Designing a minibinder against spermidine N1-acetyltransferase

This site on spermidine N1-acetyltransferase from Betaproteobacteria mixes nonpolar and charged side chains across helices, strands and loops. The chemical problem was to bury oily surface without stranding polar groups stripped of their water. All structures and binding outcomes here were computed, and none was measured.

Target: MHAFHRLAPPLPAANYDLVAVLNREYHSTIDKSRALHWVVRTPHGEPWGLLSLTDISLQHKRAEVLLGVLPGAPFGLTTAAMLMLFQFYFRAMKFNKLYSLVFADNRHSLRGTLHLGFKQEGLLRKHTFDPLTHGHVDVVQTGLLADEAFSLSNTRLMHRLLKNQTNARQGAGQAGG

Starting binder, 77 residues: MEDVRAEVKEDGTIKLISEDGKIIEENAPVDKAKPYDEGSKKSLEKLLKRLRESLKKHPKDPELQYLLQKVQILLNQ

Predicted structure:
Amino acid sequence: MHAFHRLAPPLPAANYDLVAVLNREYHSTIDKSRALHWVVRTPHGEPWGLLSLTDISLQHKRAEVLLGVLPGAPFGLTTAAMLMLFQFYFRAMKFNKLYSLVFADNRHSLRGTLHLGFKQEGLLRKHTFDPLTHGHVDVVQTGLLADEAFSLSNTRLMHRLLKNQTNARQGAGQAGG
Amino acid sequence: MEDVRAEVKEDGTIKLISEDGKIIEENAPVDKAKPYDEGSKKSLEKLLKRLRESLKKHPKDPELQYLLQKVQILLNQ
């Protein structure tokens, strides 16, 4: 189970329940949330996921990143999407901190998040109710600062992924081979 | 090794630009408050199709169910 979407419980079926939840969350935020969404696509335009910035705070220059990717997505697609997001988020928007919440039992997502330079900031014990399992789950809070997003490791990885993206576009006409 | 930079349009569109000034990639956000171009809507519809195929194999996967709700909300804008 991927913790990326386990951090946000399903929306209630009825509007009045949603309003009650949002009223509680609204009083806990400094700014009203805004979200930006991107379809994650291969170089050939095949969509495999949705990348979101949520809980965007202009005052504090921070936001949460959420990435949902379908099983079977091409290798490296999620990493490339995140590295492209870093360019936009830290250099174009000039934000300070990007954070991600990962279920503690989702070792794959956590390993990938840390590999991109996010650092664990804490364990939120039994933080999120998962209505599908009827239990509360532990959540790892991770964060990434602007000067951490463009490590030599990430720069080399981005260069490699851009080369592969260019080669894939040049090879798109070689069907059946 | 080539450096890239990003430019953001007023609508949140990202351009990745090579050091020689060529646009490598242009990704537009999907935003409830802004009109979608046909390319972004088609991408969401195609994602929805793939998502429904994945749900046939994993009908109770909570991550896929949540993604379905988000994609459907964005398509109804």
């Amino acid at each position: 189970m991927h913790a990326f979407h386990r951090l946000a419980p399903p929306l209630p079926a009825a509007n009045y329940d949603l309003v009650a939840v949002l009223n509680r969350e609204y009083h806990s935020t400094i700014d009203k949330s805004r979200a930006l969404h991107w379809v994650v696509r291969t170089p050939h335009g095949e969509p495999w996921g949705l990348l979101s910035l949520t809980d965007i705070s202009l005052q504090h220059k921070r936001a949460e990143v959420l990435l949902g990717v379908l099983p079977g997505a091409p290798f490296g697609l999620t990493t490339a999407a995140m590295l492209m997001l870093f360019q936009f988020y830290f250099r174009a928007m000039k934000f300070n901190k990007l954070y991600s919440l990962v279920f503690a039992d989702n070792r794959h997502s956590l390993r990938g998040t840390l590999h991109l330079g996010f650092k664990q900031e804490g364990l939120l014990r039994k933080h999120t109710f998962d209505p599908l399992t009827h239990g509360h789950v532990d959540v790892v809070q991770t964060g990434l600062l602007a000067d951490e997003a463009f490590s030599l490791s990430n720069t080399r990885l981005m260069h490699r992924l851009l080369k592969n993206q260019t080669n894939a576009r040049q090879g798109a006409g070689q069907a059946g081979g | 090794m080539e450096d890239v930079r990003a430019e953001v349009k007023e609508d949140g569109t990202i351009k990745l630009i090579s050091e020689d000034g060529k646009i490598i990639e242009e990704n537009a956000p999907v935003d409830k408050a802004k009109p979608y171009d046909e390319g972004s809507k088609k991408s969401l519809e195609k994602l929805l199709k793939r998502l429904r195929e994945s749900l046939k194999k994993h009908p109770k996967d909570p991550e896929l169910q949540y993604l379905l709700q988000k994609v459907q909300i964005l398509l109804n804008q």

Each design changed the baseline, meaning the best binder so far. The starting binder had no reliable predicted placement on the target.

1. A28M in strand 3 and Y66E in helix 2 replaced residues with no assignable contacts. This form was predicted to perform on a par with the baseline. Its placement remained uncertain, and neither change was kept.

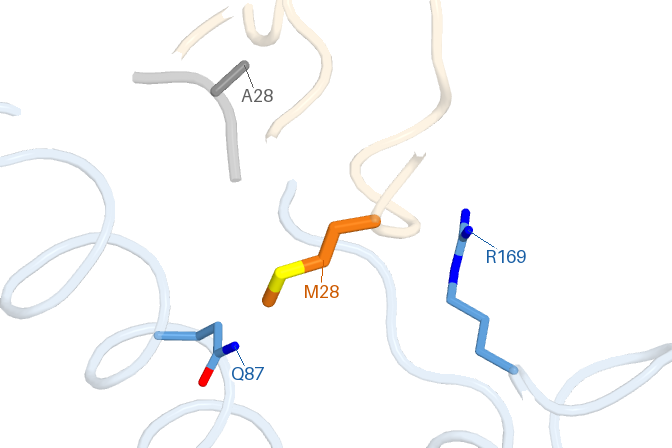
A28M near target Q87 and R169, with the old side chain gray, the new one orange and target residues blue. These views use one predicted model apiece and draw its polar contacts as dashes; the text counts only contacts that most of the models share.

2. L47K in helix 1 and P62Y in helix 2 also began without known partners. The pair was predicted to make a poorer binder and was dropped. With no trustworthy pose, contacts could not explain why.

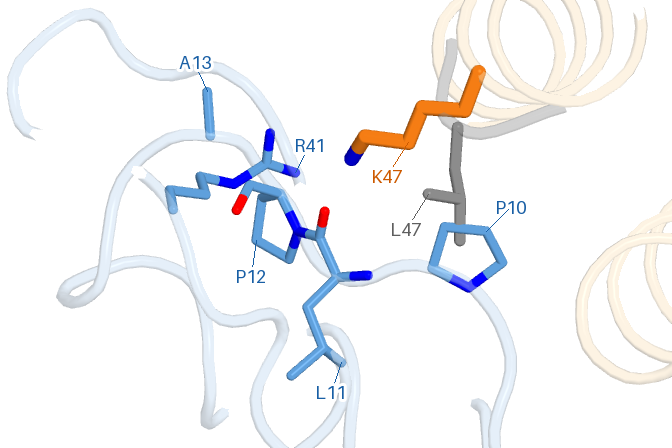
L47K near target P10, L11, P12 and R41.

3. N27L and A28I in strand 3 accompanied P62I in helix 2, again with no earlier contacts to compare. The modelled interaction became stronger, and this became the baseline. A defined pose appeared: L27 lay against target W38 and M84, I28 grazed target H37, W38, V39 and R41, and I62 met target F103 and D130. The added nonpolar surface probably anchored the binder, though no single change could be credited.

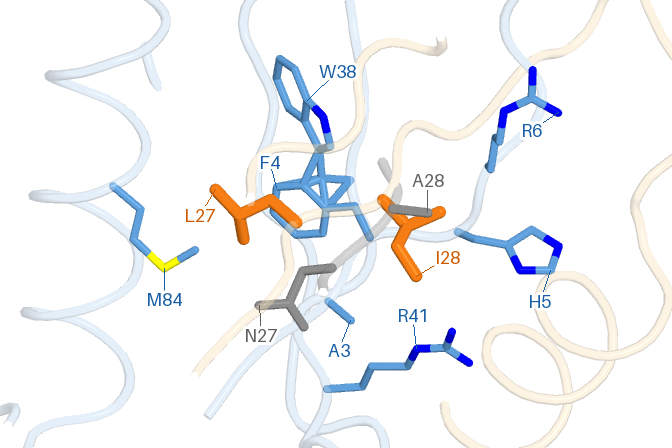
N27L and A28I near target W38, R41 and M84.

4. A6I enlarged a strand 1 residue that touched target Q87. The binder was now expected to bind more readily, and the change was kept. I6 reached target M84 and M158 as well, probably filling space that alanine left empty. The pose shifted, and binder E26 gained a backbone hydrogen bond with target R41.

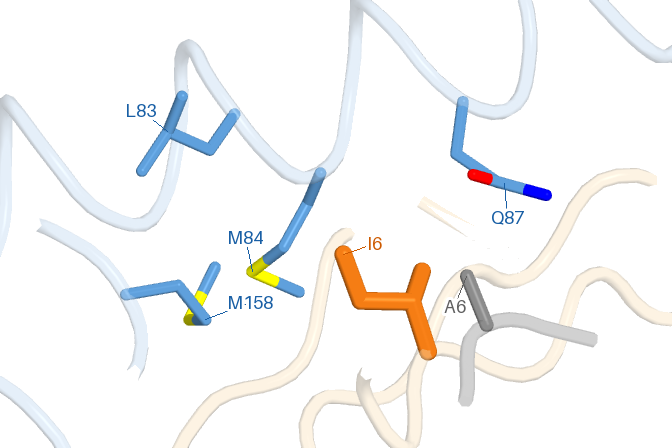
A6I near target M84, Q87 and M158.

5. I6N altered that same contact, while R50V in helix 1 replaced an arginine that formed a salt bridge with target E46, hydrogen-bonded to the target's P47 backbone and lay against its W48 and L70. Predicted binding was far worse, and both were discarded. No reliable pose survived. Losing nonpolar packing, a charge pair, or both could have been responsible.

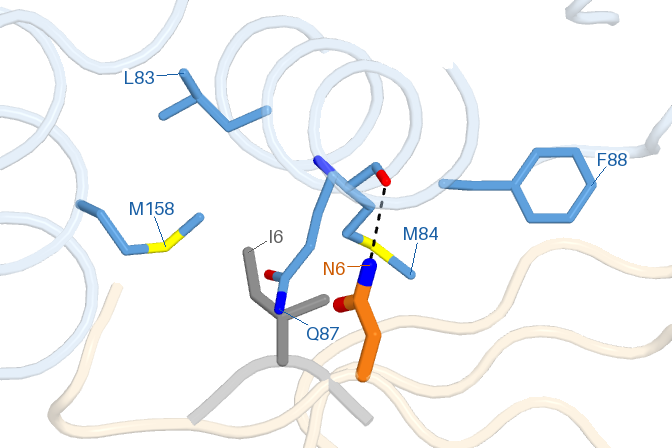
I6N near target M84, Q87 and M158.

6. L27N replaced the leucine touching target W38, V40, L51 and M84, and R50K swapped the cation beside target E46. This form was predicted to perform worse, so the baseline stood. K50 kept the salt bridge and hydrogen bond, but N27 had no steady partner and the pose shifted. The lost leucine packing was the likelier cause.

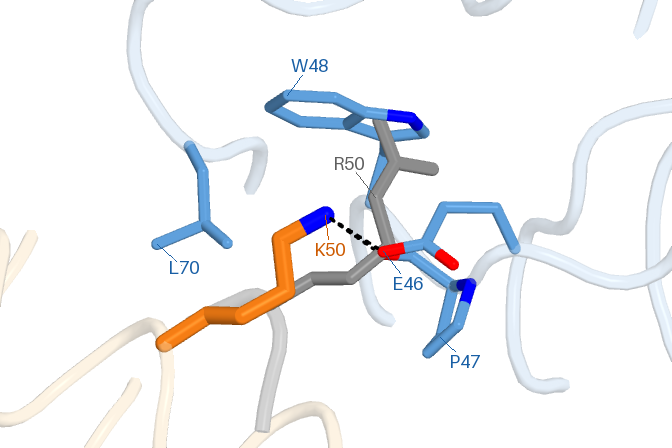
R50K near target E46, P47, W48 and L70.

7. L67Y changed a helix 2 residue resting on target L50, G68 and V69. It was predicted to leave a poorer binder and was dropped. Tyrosine retained only the contact with target L50, suggesting that its rigid ring fitted less well than leucine.

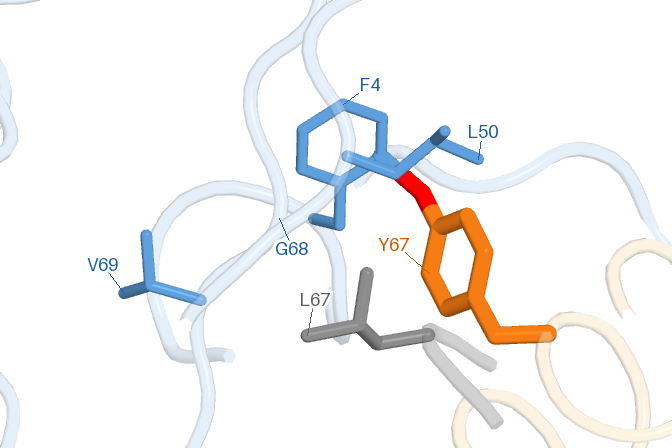
L67Y near target L50, G68 and V69.

8. E26Y replaced a strand 3 glutamate bound to target R41 by both backbone and charge, while Q77N changed the binder's uninvolved terminus. The computed interaction was weaker, and neither was retained. N77 stayed free, and in a shifted pose Y26 touched target P43, L77, A80 and M84. That packing apparently did not repay the loss of both links to target R41.

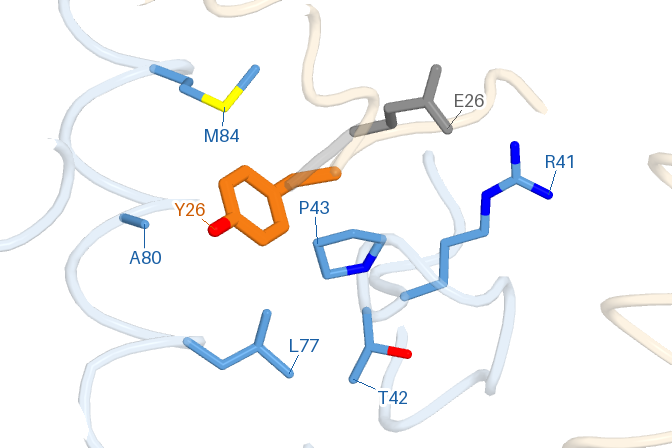
E26Y near target R41, P43, L77 and M84.

9. I14L altered a strand 2 contact with target W38, M84 and F88, and L51D a helix 1 contact with target L70. The binder was expected to bind less readily, so both were dropped. The pose moved, L14 lost target W38, and D51 only brushed target L70. Either the altered branching or a charge beside nonpolar surface might have been costly.

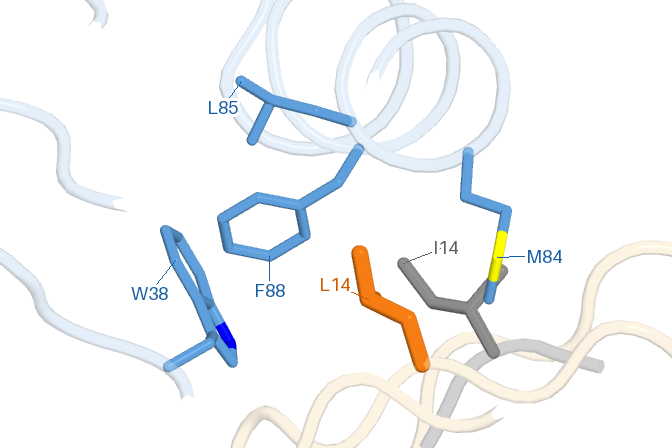
I14L near target W38, M84 and F88.

10. S43L replaced a helix 1 serine that touched target V39 and hydrogen-bonded to target R41. In helix 2, E63N and Y66G changed residues grazing target N106 and P131, respectively. Predicted binding was better, and all three were carried forward. L43 packed against target V39, R41 and P47, N63 skimmed target F103, and G66 had no steady contact. Broader packing plausibly outweighed the lost hydrogen bond, though S43L was not tested alone.

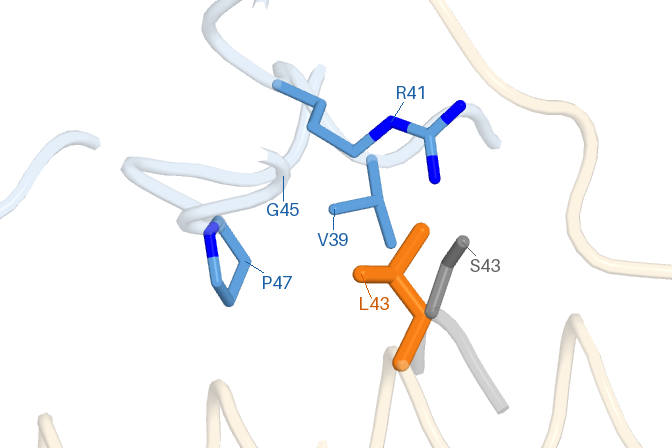
S43L near target V39, R41 and P47.

11. E26L changed the partner of target R41, R50K a residue against target P47, W48 and L70, and L64K a helix 2 contact with target P71. This form was predicted to perform worse and was set aside. L26 kept the backbone bond and gained nonpolar contacts but lost its salt bridge. K50 paired with target E46 but left target P47, and K64 added target L70. The pose shifted and binder E25 took up a salt bridge with target R41, so the contacts offered no simple explanation.

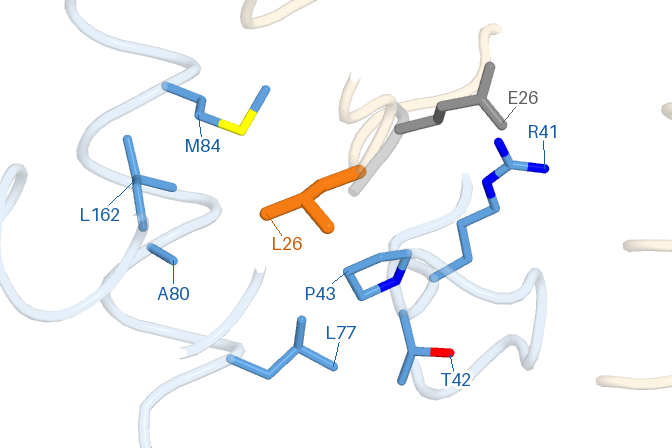
E26L near target R41, P43, L77 and M84.

12. L27F placed a ring where leucine touched target W38, V40 and M84. It was predicted to leave a far poorer binder and was rejected. F27 contacted only target A81 and M84, and binder V8 and E25 lost packing as the pose moved. The ring was probably too bulky for this spot.

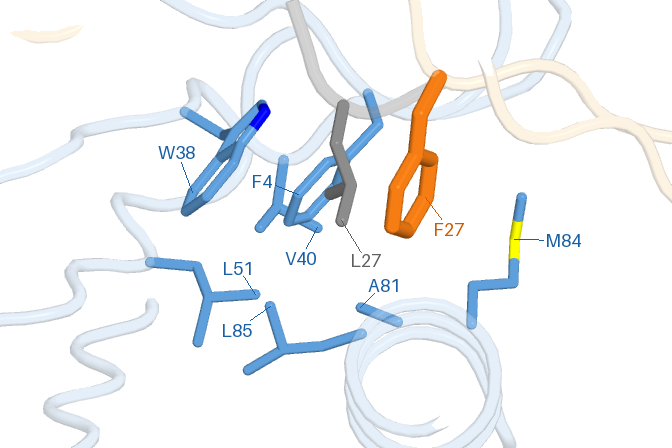
L27F near target W38, V40, A81 and M84.

13. A33D changed a loop residue with no steady partner, and K70S shortened a helix 2 residue lying on target L50. The modelled interaction was stronger, giving a new baseline. D33 stayed free and S70 merely grazed target L7 and L50, so local contacts explained little. The shifted pose may have helped, as binder M1 now packed against target L83 and M158 and formed a backbone hydrogen bond to target R91.

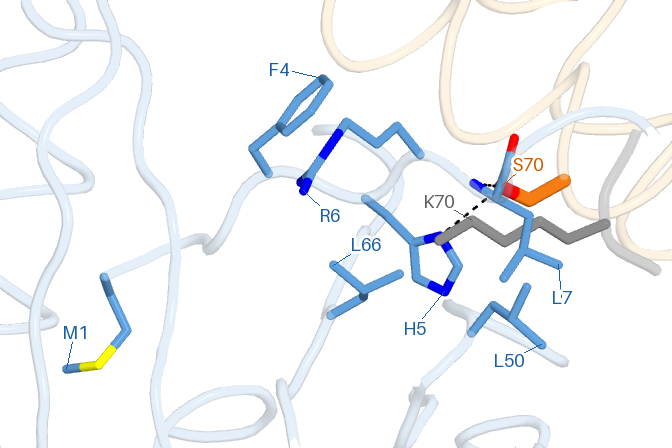
K70S near target L7 and L50.

14. R5E reversed the charge of a loop residue that hydrogen-bonded to target H159 and touched target L162. L27V shortened the side chain set among target W38, V40, L51, A81 and M84. The binder was expected to bind far less readily, and both were discarded. In the altered pose, E5 had no steady contact and V27 reached only target F4. Valine may have been too short, but the charge reversal could also have contributed.

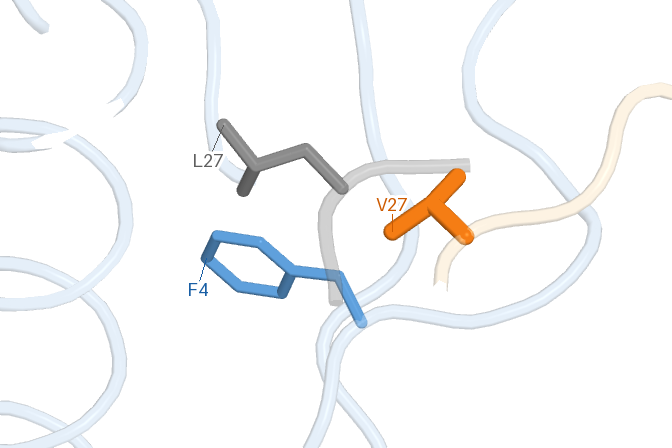
L27V near target F4.

15. K34A in a loop and Q65M in helix 2 changed residues without steady partners, while L44M in helix 1 altered a contact with target V39. Predicted binding was about the same, and the baseline stood. M44 still touched target V39, A34 remained free and M65 brushed target L132, consistent with little new burial.

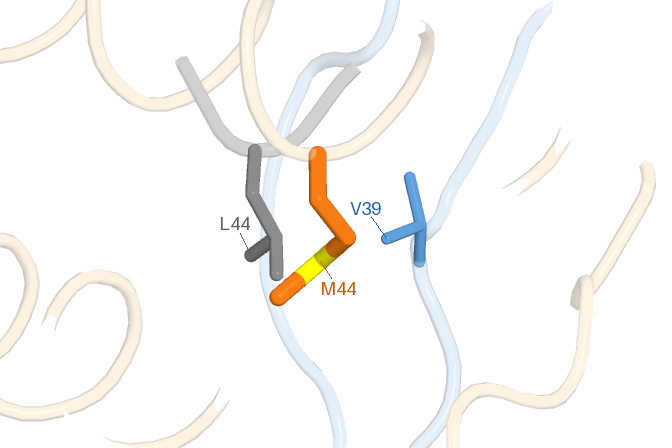
L44M near target V39.

Design 13 was the best overall, predicted to bind far better than the start and with a confidently modelled interface. It carried A6I, N27L, A28I, A33D, S43L, P62I, E63N, Y66G and K70S.

Final binder: MEDVRIEVKEDGTIKLISEDGKIIEELIPVDKDKPYDEGSKKLLEKLLKRLRESLKKHPKDINLQGLLQSVQILLNQ

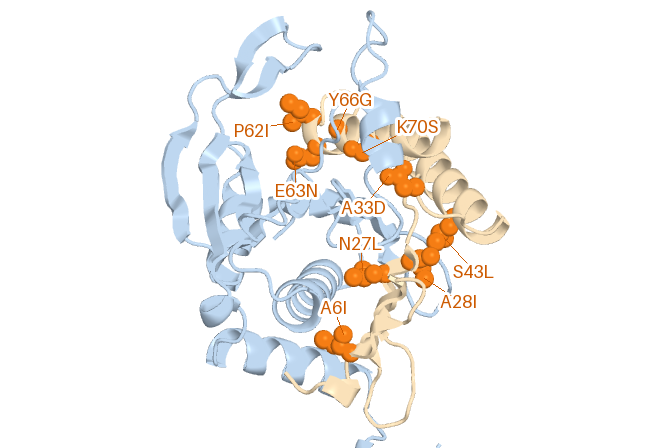
The final complex, with the target pale blue, the binder pale orange and side chains differing from the start as orange spheres.

The predictions favored well-fitted aliphatic side chains over the target's W38, V40, M84, F88 and M158. Single changes supported binder I6 over alanine, and L27 and L67 over aromatic rings. Binder I14, L43 and I62 added packing, although their evidence came from combined changes. Binder residues 26, 28 and 30 paired by backbone with target R41, V39 and H37, and the favored charges were binder E26 facing target R41 and binder R50 facing target E46. The predictions argued against rings at binder positions 27 and 67 and, less directly, against short or polar residues at 6 and 27 or trading those charges for nonpolar bulk.